# Designing a minibinder against a DUF1801 protein

The binder covers a patch of strands and loops on its target, a DUF1801-containing protein from a mine drainage metagenome. Exposed aromatic side chains lie there among polar and charged ones. All structures and outcomes here are computed, not measured.

Target sequence: MAPRKSDGAPPKAAPDLEQVAEAMRETIRAVGPELRVEQKWGTPWYIGQDLVVAVGAFGHHVGVEFWRGTSLRDPSHLLEGTGKNLRHVKLRTVADATNPEMRALVREAIRLDLVEEKRVR

Starting binder: DEEDAEDALEFAKSMLEDVDDKEERRQLESAVVRRFLRRMRINPSYKKYFKELLAFIEELEEEEEEEEQ

In silico complex, binder last:
């Protein structure tokens, strides 16, 4: 009888990734206090009229997913990805999460949500 | 709802592209595959997009091999 198996060990701490994620959530709340949080595809999304942005911790960085990422102006080239609509930013420090350019991306994402037609059916 | 399945695939791809660590990516691949399998029982439209998910995963792993030469 014995095969219960998880090795049980917590993942090796990527240092302070939860701190980085929380800093990013705080940035989002500061810029868009009206946004709601709902689960979509197993992930909490910040939502206005449509999905706006999601925050998740992965291995060695925090990922920030922008629903209308291809429509965002990104002069600092923070956005990565190859999807038709989604783009993401990788954060490794609290300073990354509080960067004025990150605030600007979130503000623009909220603005697009207010003025664009909902993509959802 | 086919549109939900299409969006689920795009989000899955974005998450997988975002993960740099191979072990974490394998774990995420497994979680996403399990999610799609569960959803296919409720929403048949997921079947088409599941095939695309598997193809994407294969492509990512081929790119990893090429970069490691």

Swapped residues always belong to the binder, and the partners they touch belong to the target. Each step is compared with the working design, the best so far.

## Step 1

Glu3 has no steady partner, while Glu6 forms a salt bridge with the target's Lys84. What does E3Y/E6I do?

Result: The variant ranks far worse and cannot be placed confidently on the target. Isoleucine cannot keep the salt bridge, which may contribute.

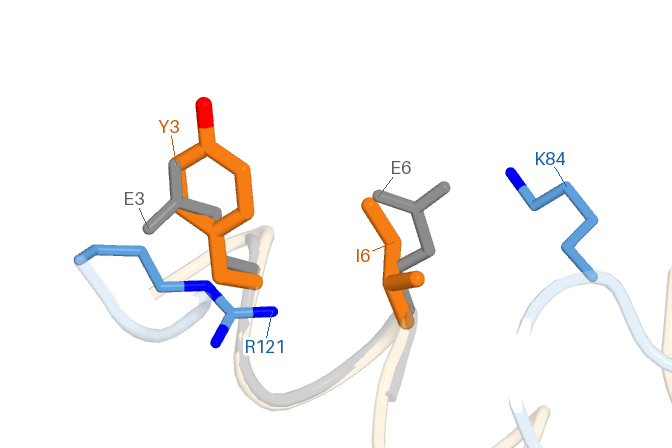
E3Y/E6I overlaid on the earlier pose near Lys84 and Arg121, with old side chains gray, new ones orange and target residues blue. In every panel, a dashed line is a polar contact in that particular model; the text goes by what most predictions agree on, which may be fewer bonds.

## Step 2

Asp18 hydrogen-bonds to the target's His61 and touches Phe58, His88 and Lys90, close to the like-charged Glu65. Val19 rests on Phe58. How does D18E/V19L fare?

Result: The predicted effect is strongly negative, leaving no reliable pose. Both side chains grow, perhaps crowding the site while retaining the charge repulsion.

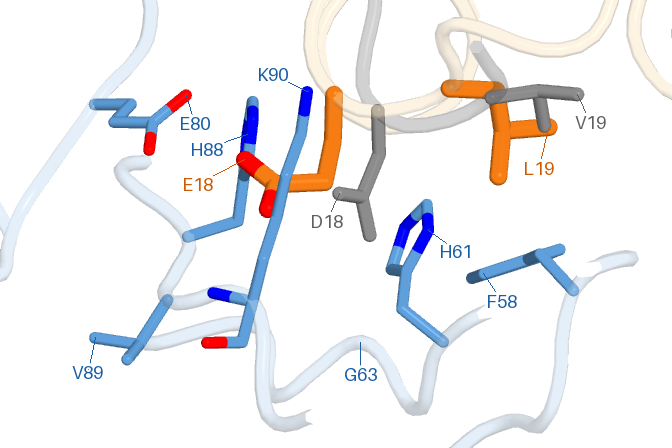
D18E/V19L overlaid on the earlier pose near Phe58, His61 and His88.

## Step 3

Glu10 hydrogen-bonds to the target's backbone from Lys84 to Leu86. Phe11 nestles among Trp41, Thr43, Trp45, Glu65 and Leu86. What follows from E10K/F11M?

Result: It ranks far worse, and its placement is uncertain. A positive charge near Lys84 and the loss of the ring are both plausible causes.

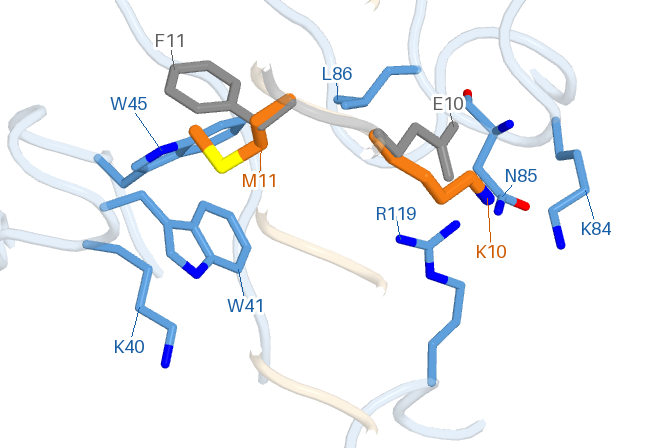
E10K/F11M overlaid on the earlier pose near Trp41, Trp45 and Lys84.

## Step 4

Ala8 and Phe11 both touch the target's Trp41, whereas Glu68 has no regular contact. What about A8M/F11Y/E68A?

Result: The predicted effect is negative. Met8 still meets Trp41, and Tyr11 keeps the ring's contacts while adding a hydrogen bond to Thr43. The binder's Arg35 stops packing against Trp41. Burying a hydroxyl may cost more than the new bond repays, but no swap is isolated.

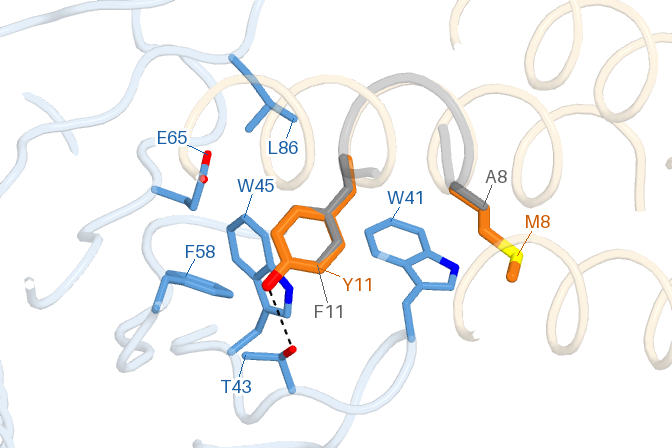
A8M and F11Y near Trp41, Thr43 and Trp45.

## Step 5

Ser14 hydrogen-bonds to the target's Glu65 and His88, Ala8 touches Trp41, and Glu24 touches Gly59. Where does A8G/S14T/E24G rank?

Result: Far worse, with no dependable pose. The glycines may destabilize the binder's helices, and threonine's extra methyl may fit poorly.

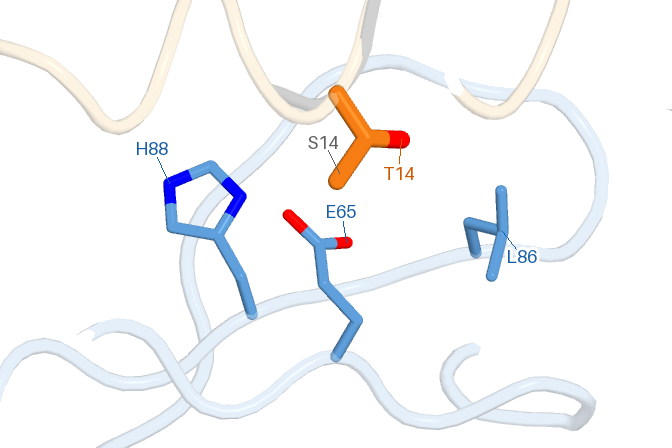
S14T overlaid on the earlier pose near Glu65, Leu86 and His88.

## Step 6

Asp4 pairs with the target's Lys40 and hydrogen-bonds to Trp41. Asp7 lies against Trp41 and Trp67, and Asp20 pairs with Lys90 and Arg92. What does D4R/D7E/D20N change?

Result: The predicted effect is sharply negative, and the pose is unreliable. Removing two acids that face basic residues probably weakens the attraction.

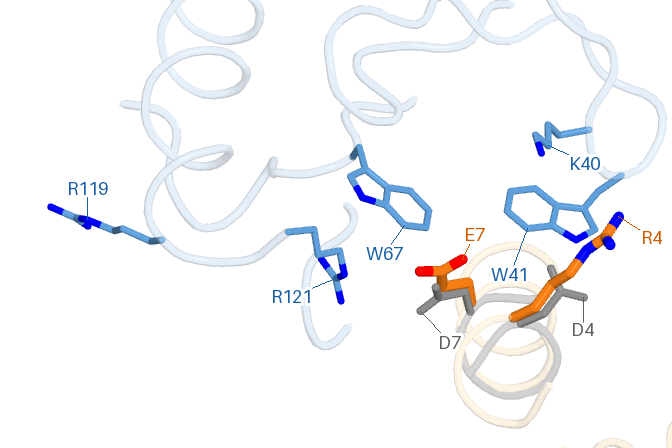
D4R and D7E near Lys40, Trp41 and Trp67.

## Step 7

Glu6 and Glu10 engage the target's Lys84 loop, and Phe11 sits against Trp41 and Trp45. How does E6Q/E10K/F11L compare?

Result: This variant ranks far worse, without a convincing placement. It gives up a salt bridge, reverses a charge and loses the ring, and any of these could matter.

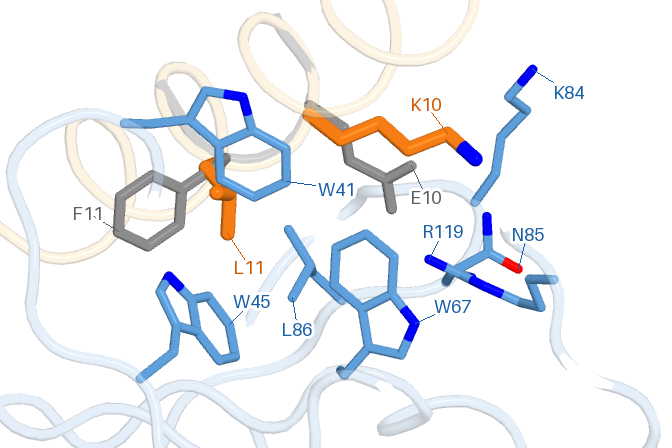
E10K and F11L overlaid on the earlier pose near Trp41, Trp45 and Lys84.

## Step 8

Glu17 hydrogen-bonds to the target's Thr82 and Glu10 to the Lys84 loop, while Glu3 is free. What comes of E3L/E10L/E17Y?

Result: A large negative effect is predicted, with no trustworthy pose. Losing hydrogen bonds at two points along this loop at once may be too costly.

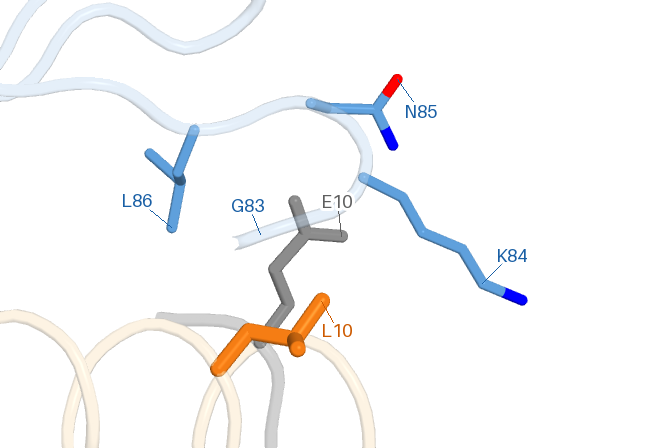
E10L near Gly83, Lys84, Asn85 and Leu86.

## Step 9

Asp4 and Asp20 make salt bridges, and Arg35 hydrogen-bonds to the backbone of the target's Trp41. How does D4L/D20Q/R35K do?

Result: It ranks far worse and finds no clear position. The same two acids are removed as in step 6, suggesting that at least one is useful.

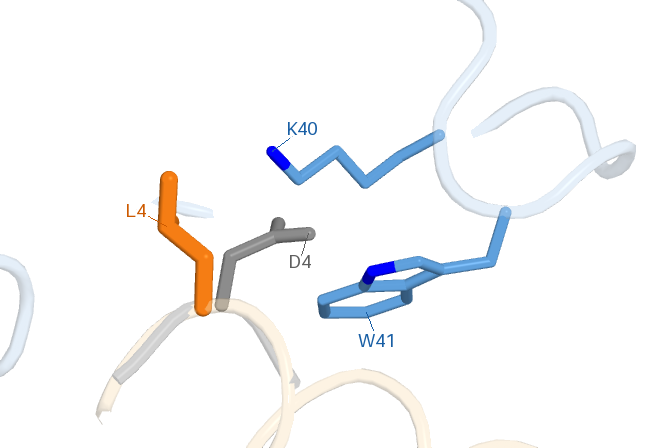
D4L overlaid on the earlier pose near Lys40 and Trp41.

## Step 10

Ala8 touches the target's Trp41, and Met15 leans on Phe58. What is the effect of A8I/M15Y?

Result: The prediction is strongly negative, and the pose is doubtful. Branched isoleucine and bulky tyrosine may adapt poorly to these spaces.

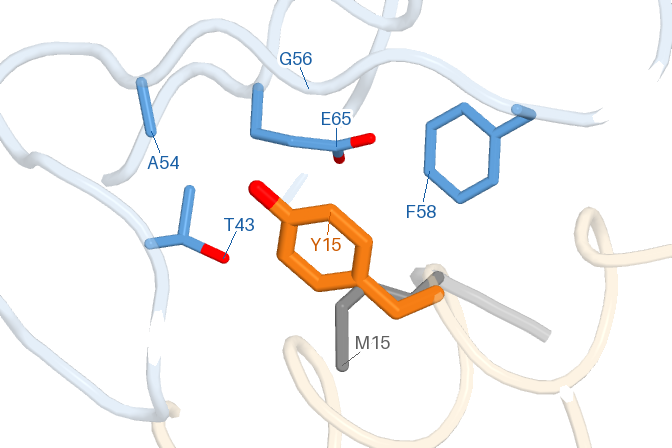
M15Y near Thr43, Phe58 and Glu65.

## Step 11

Glu10 holds the target's Lys84 loop, and Phe11 lies beside Trp41 and Trp45. What happens with E10A/F11M?

Result: The ranking is far worse, with no reliable placement. Step 3 also fell with Met11 but had a different residue at 10, which casts suspicion on the lost ring without proving it responsible.

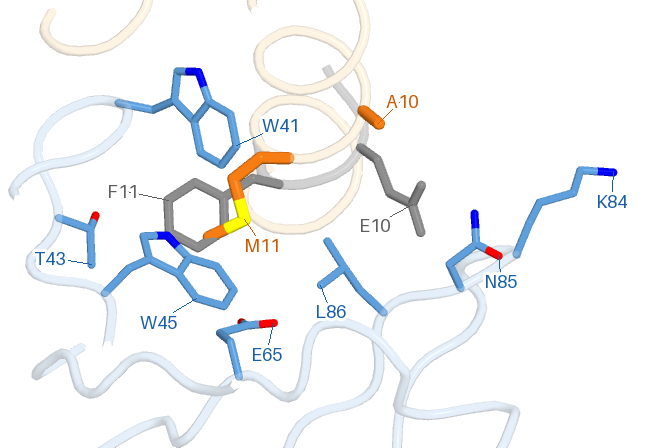
E10A/F11M near Trp41, Trp45 and Leu86.

## Step 12

Ala8 faces the target's Trp41, and Glu10 reaches the backbone around Asn85. How does A8D/E10D rank?

Result: It comes out far worse, its pose unresolved. Asp8 would press a charge against an aromatic face, and Asp10 may be too short to reach the loop.

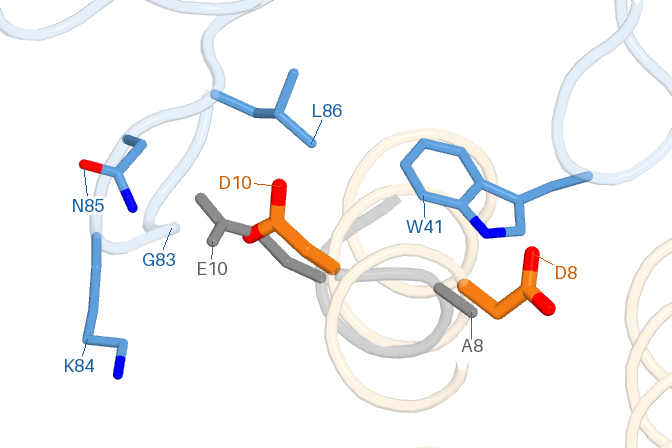
A8D/E10D overlaid on the earlier pose near Trp41, Lys84 and Asn85.

## Step 13

Glu10 and Glu17 hydrogen-bond to the target's Asn85 and Thr82, respectively, and Phe11 packs against Trp45. What does E10D/F11W/E17N bring?

Result: The predicted effect is heavily negative, and no pose is convincing. Tryptophan may overfill the site, while the shorter polar side chains may miss their partners.

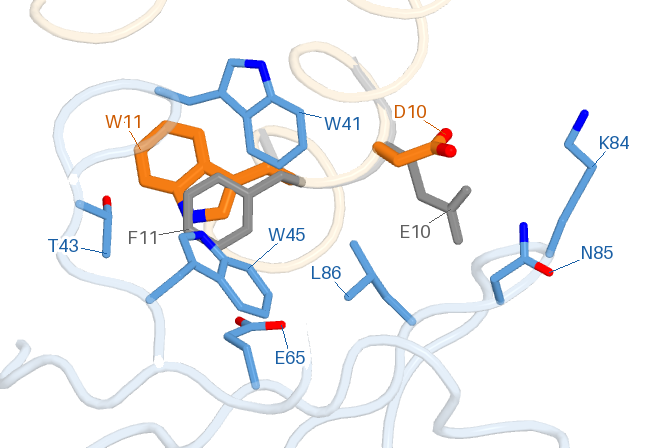
E10D and F11W overlaid on the earlier pose near Trp41, Trp45 and Asn85.

## Step 14

Ala8 touches the target's Trp41, and Asp18 hydrogen-bonds to His61 near the acidic Glu65. How does A8M/D18S fare?

Result: It ranks far better and becomes the working design. Met8 lies against Trp41. Ser18 keeps a hydrogen bond to His61, touches His88 and bonds to Lys90 through its backbone. Elsewhere, the binder's Glu3 gains a hydrogen bond to the target's Arg121.

A neutral serine probably relieves repulsion from Glu65, and methionine offers Trp41 more nonpolar surface. Met8 also appears in the lower-ranked step 4, so it guarantees nothing, and neither swap is tested alone.

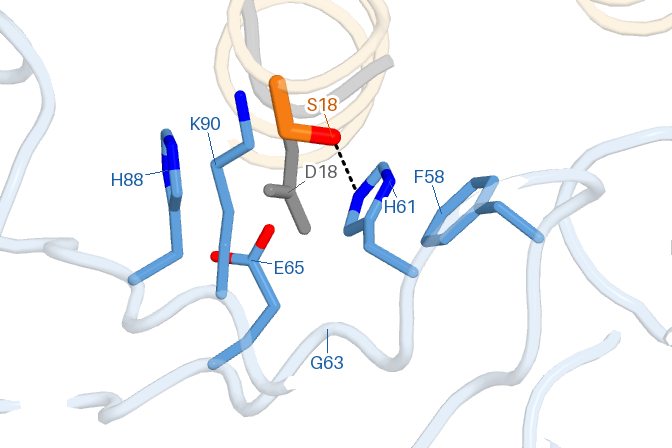
D18S near His61, Glu65, His88 and Lys90.

## Step 15

Asp7 touches the target's Trp41 and Trp67 and now pairs with Arg121, while Met8 rests on Trp41. What does D7Y/M8F do?

Result: The predicted effect is strongly negative, with the placement uncertain. The salt bridge cannot persist, and two new rings may crowd Trp41.

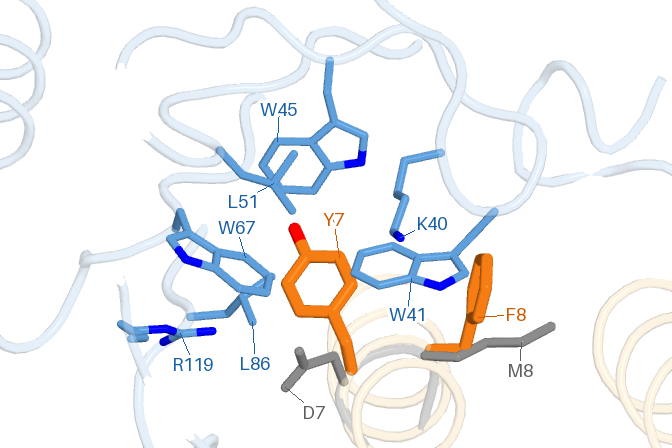
D7Y/M8F overlaid on the earlier pose near Trp41, Trp67 and Arg119.

## Step 16

Glu10 hydrogen-bonds to the target's Lys84 loop and now also pairs with Arg121. Ala31 has no steady partner, and Arg35 only grazes Trp41. What follows from E10L/A31H/R35S?

Result: The predicted effect is positive, and all three swaps carry forward. Leu10 packs against Trp67 and Lys84. His31 hydrogen-bonds to the backbone of the target's Gly8 and touches Ala9 and Pro10. Ser35 has no lasting contact, and the binder's Leu28 now meets Phe58.

Nonpolar packing and a hold on the target's N-terminal segment may outweigh the lost polar bonds. Leu10 fares badly with different companions in step 8, so its value may depend on context.

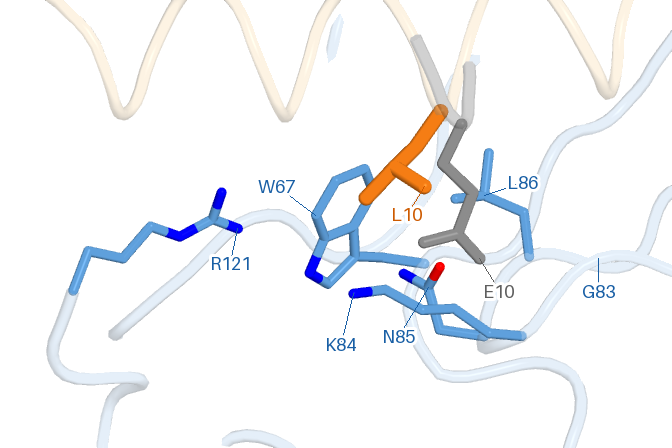
E10L near Trp67, Lys84 and Arg121.

## Step 17

Glu6 pairs with the target's Lys84 and Arg121. Asp7 pairs with Arg119 and Arg121 and touches Trp41 and Trp67. How does E6R/D7L compare?

Result: It ranks far worse. Arg6 merely brushes Arg121, while Leu7 packs against Trp41, Leu51 and Trp67. The binder's His31 also loses its hydrogen bond. The added packing apparently cannot replace the salt bridges to this basic cluster.

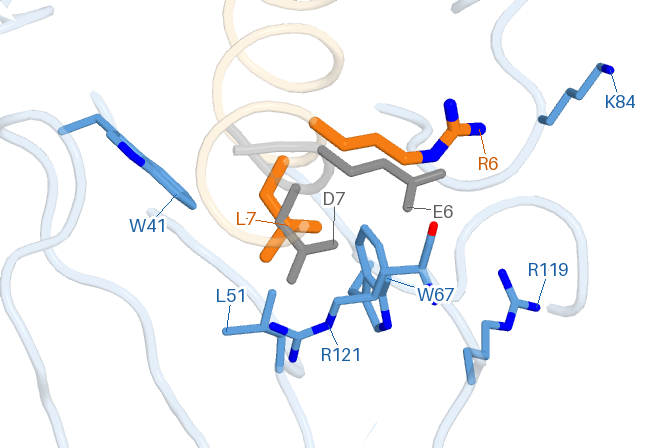
E6R/D7L near Trp41, Lys84, Arg119 and Arg121.

## What this target wants

The best design overall comes from step 16 and carries A8M/E10L/D18S/A31H/R35S. It ranks far better than the start, and its interface is predicted with confidence.

Final binder: DEEDAEDMLLFAKSMLESVDDKEERRQLESHVVRSFLRRMRINPSYKKYFKELLAFIEELEEEEEEEEQ

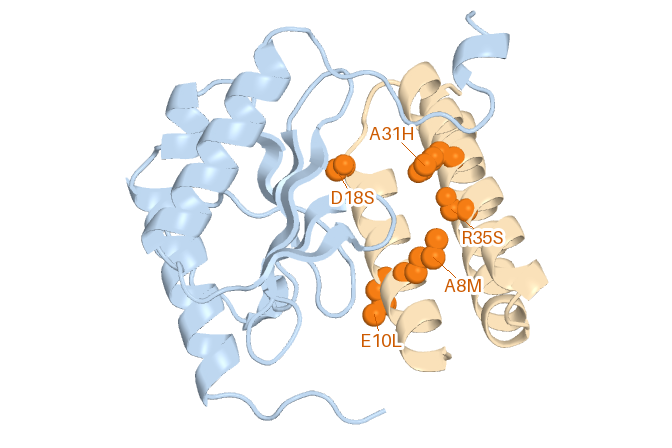
The final complex, with the target pale blue, the binder pale orange and side chains changed from the start as orange spheres.

The binder's first helix carries most of the modelled interface. The predictions favor phenylalanine at 11 against the target's Trp41 and Trp45, flexible methionines at 8 and 15 against Trp41 and Phe58, and small serines at 14 and 18 near Glu65 and His61. Leucine at 10 and histidine at 31 are favored together with serine at 35.

Around this core, the predictions favor acids: binder positions 6 and 7 face the target's Lys84, Arg119 and Arg121, position 20 faces Lys90, and positions 4 and 17 hydrogen-bond to Trp41 and Thr82.

They argue against removing those acids, replacing Phe11, keeping a negative charge at 18, or putting bulky rings at 7, 8 or 15. Because every step combines swaps, each single-position preference remains an inference.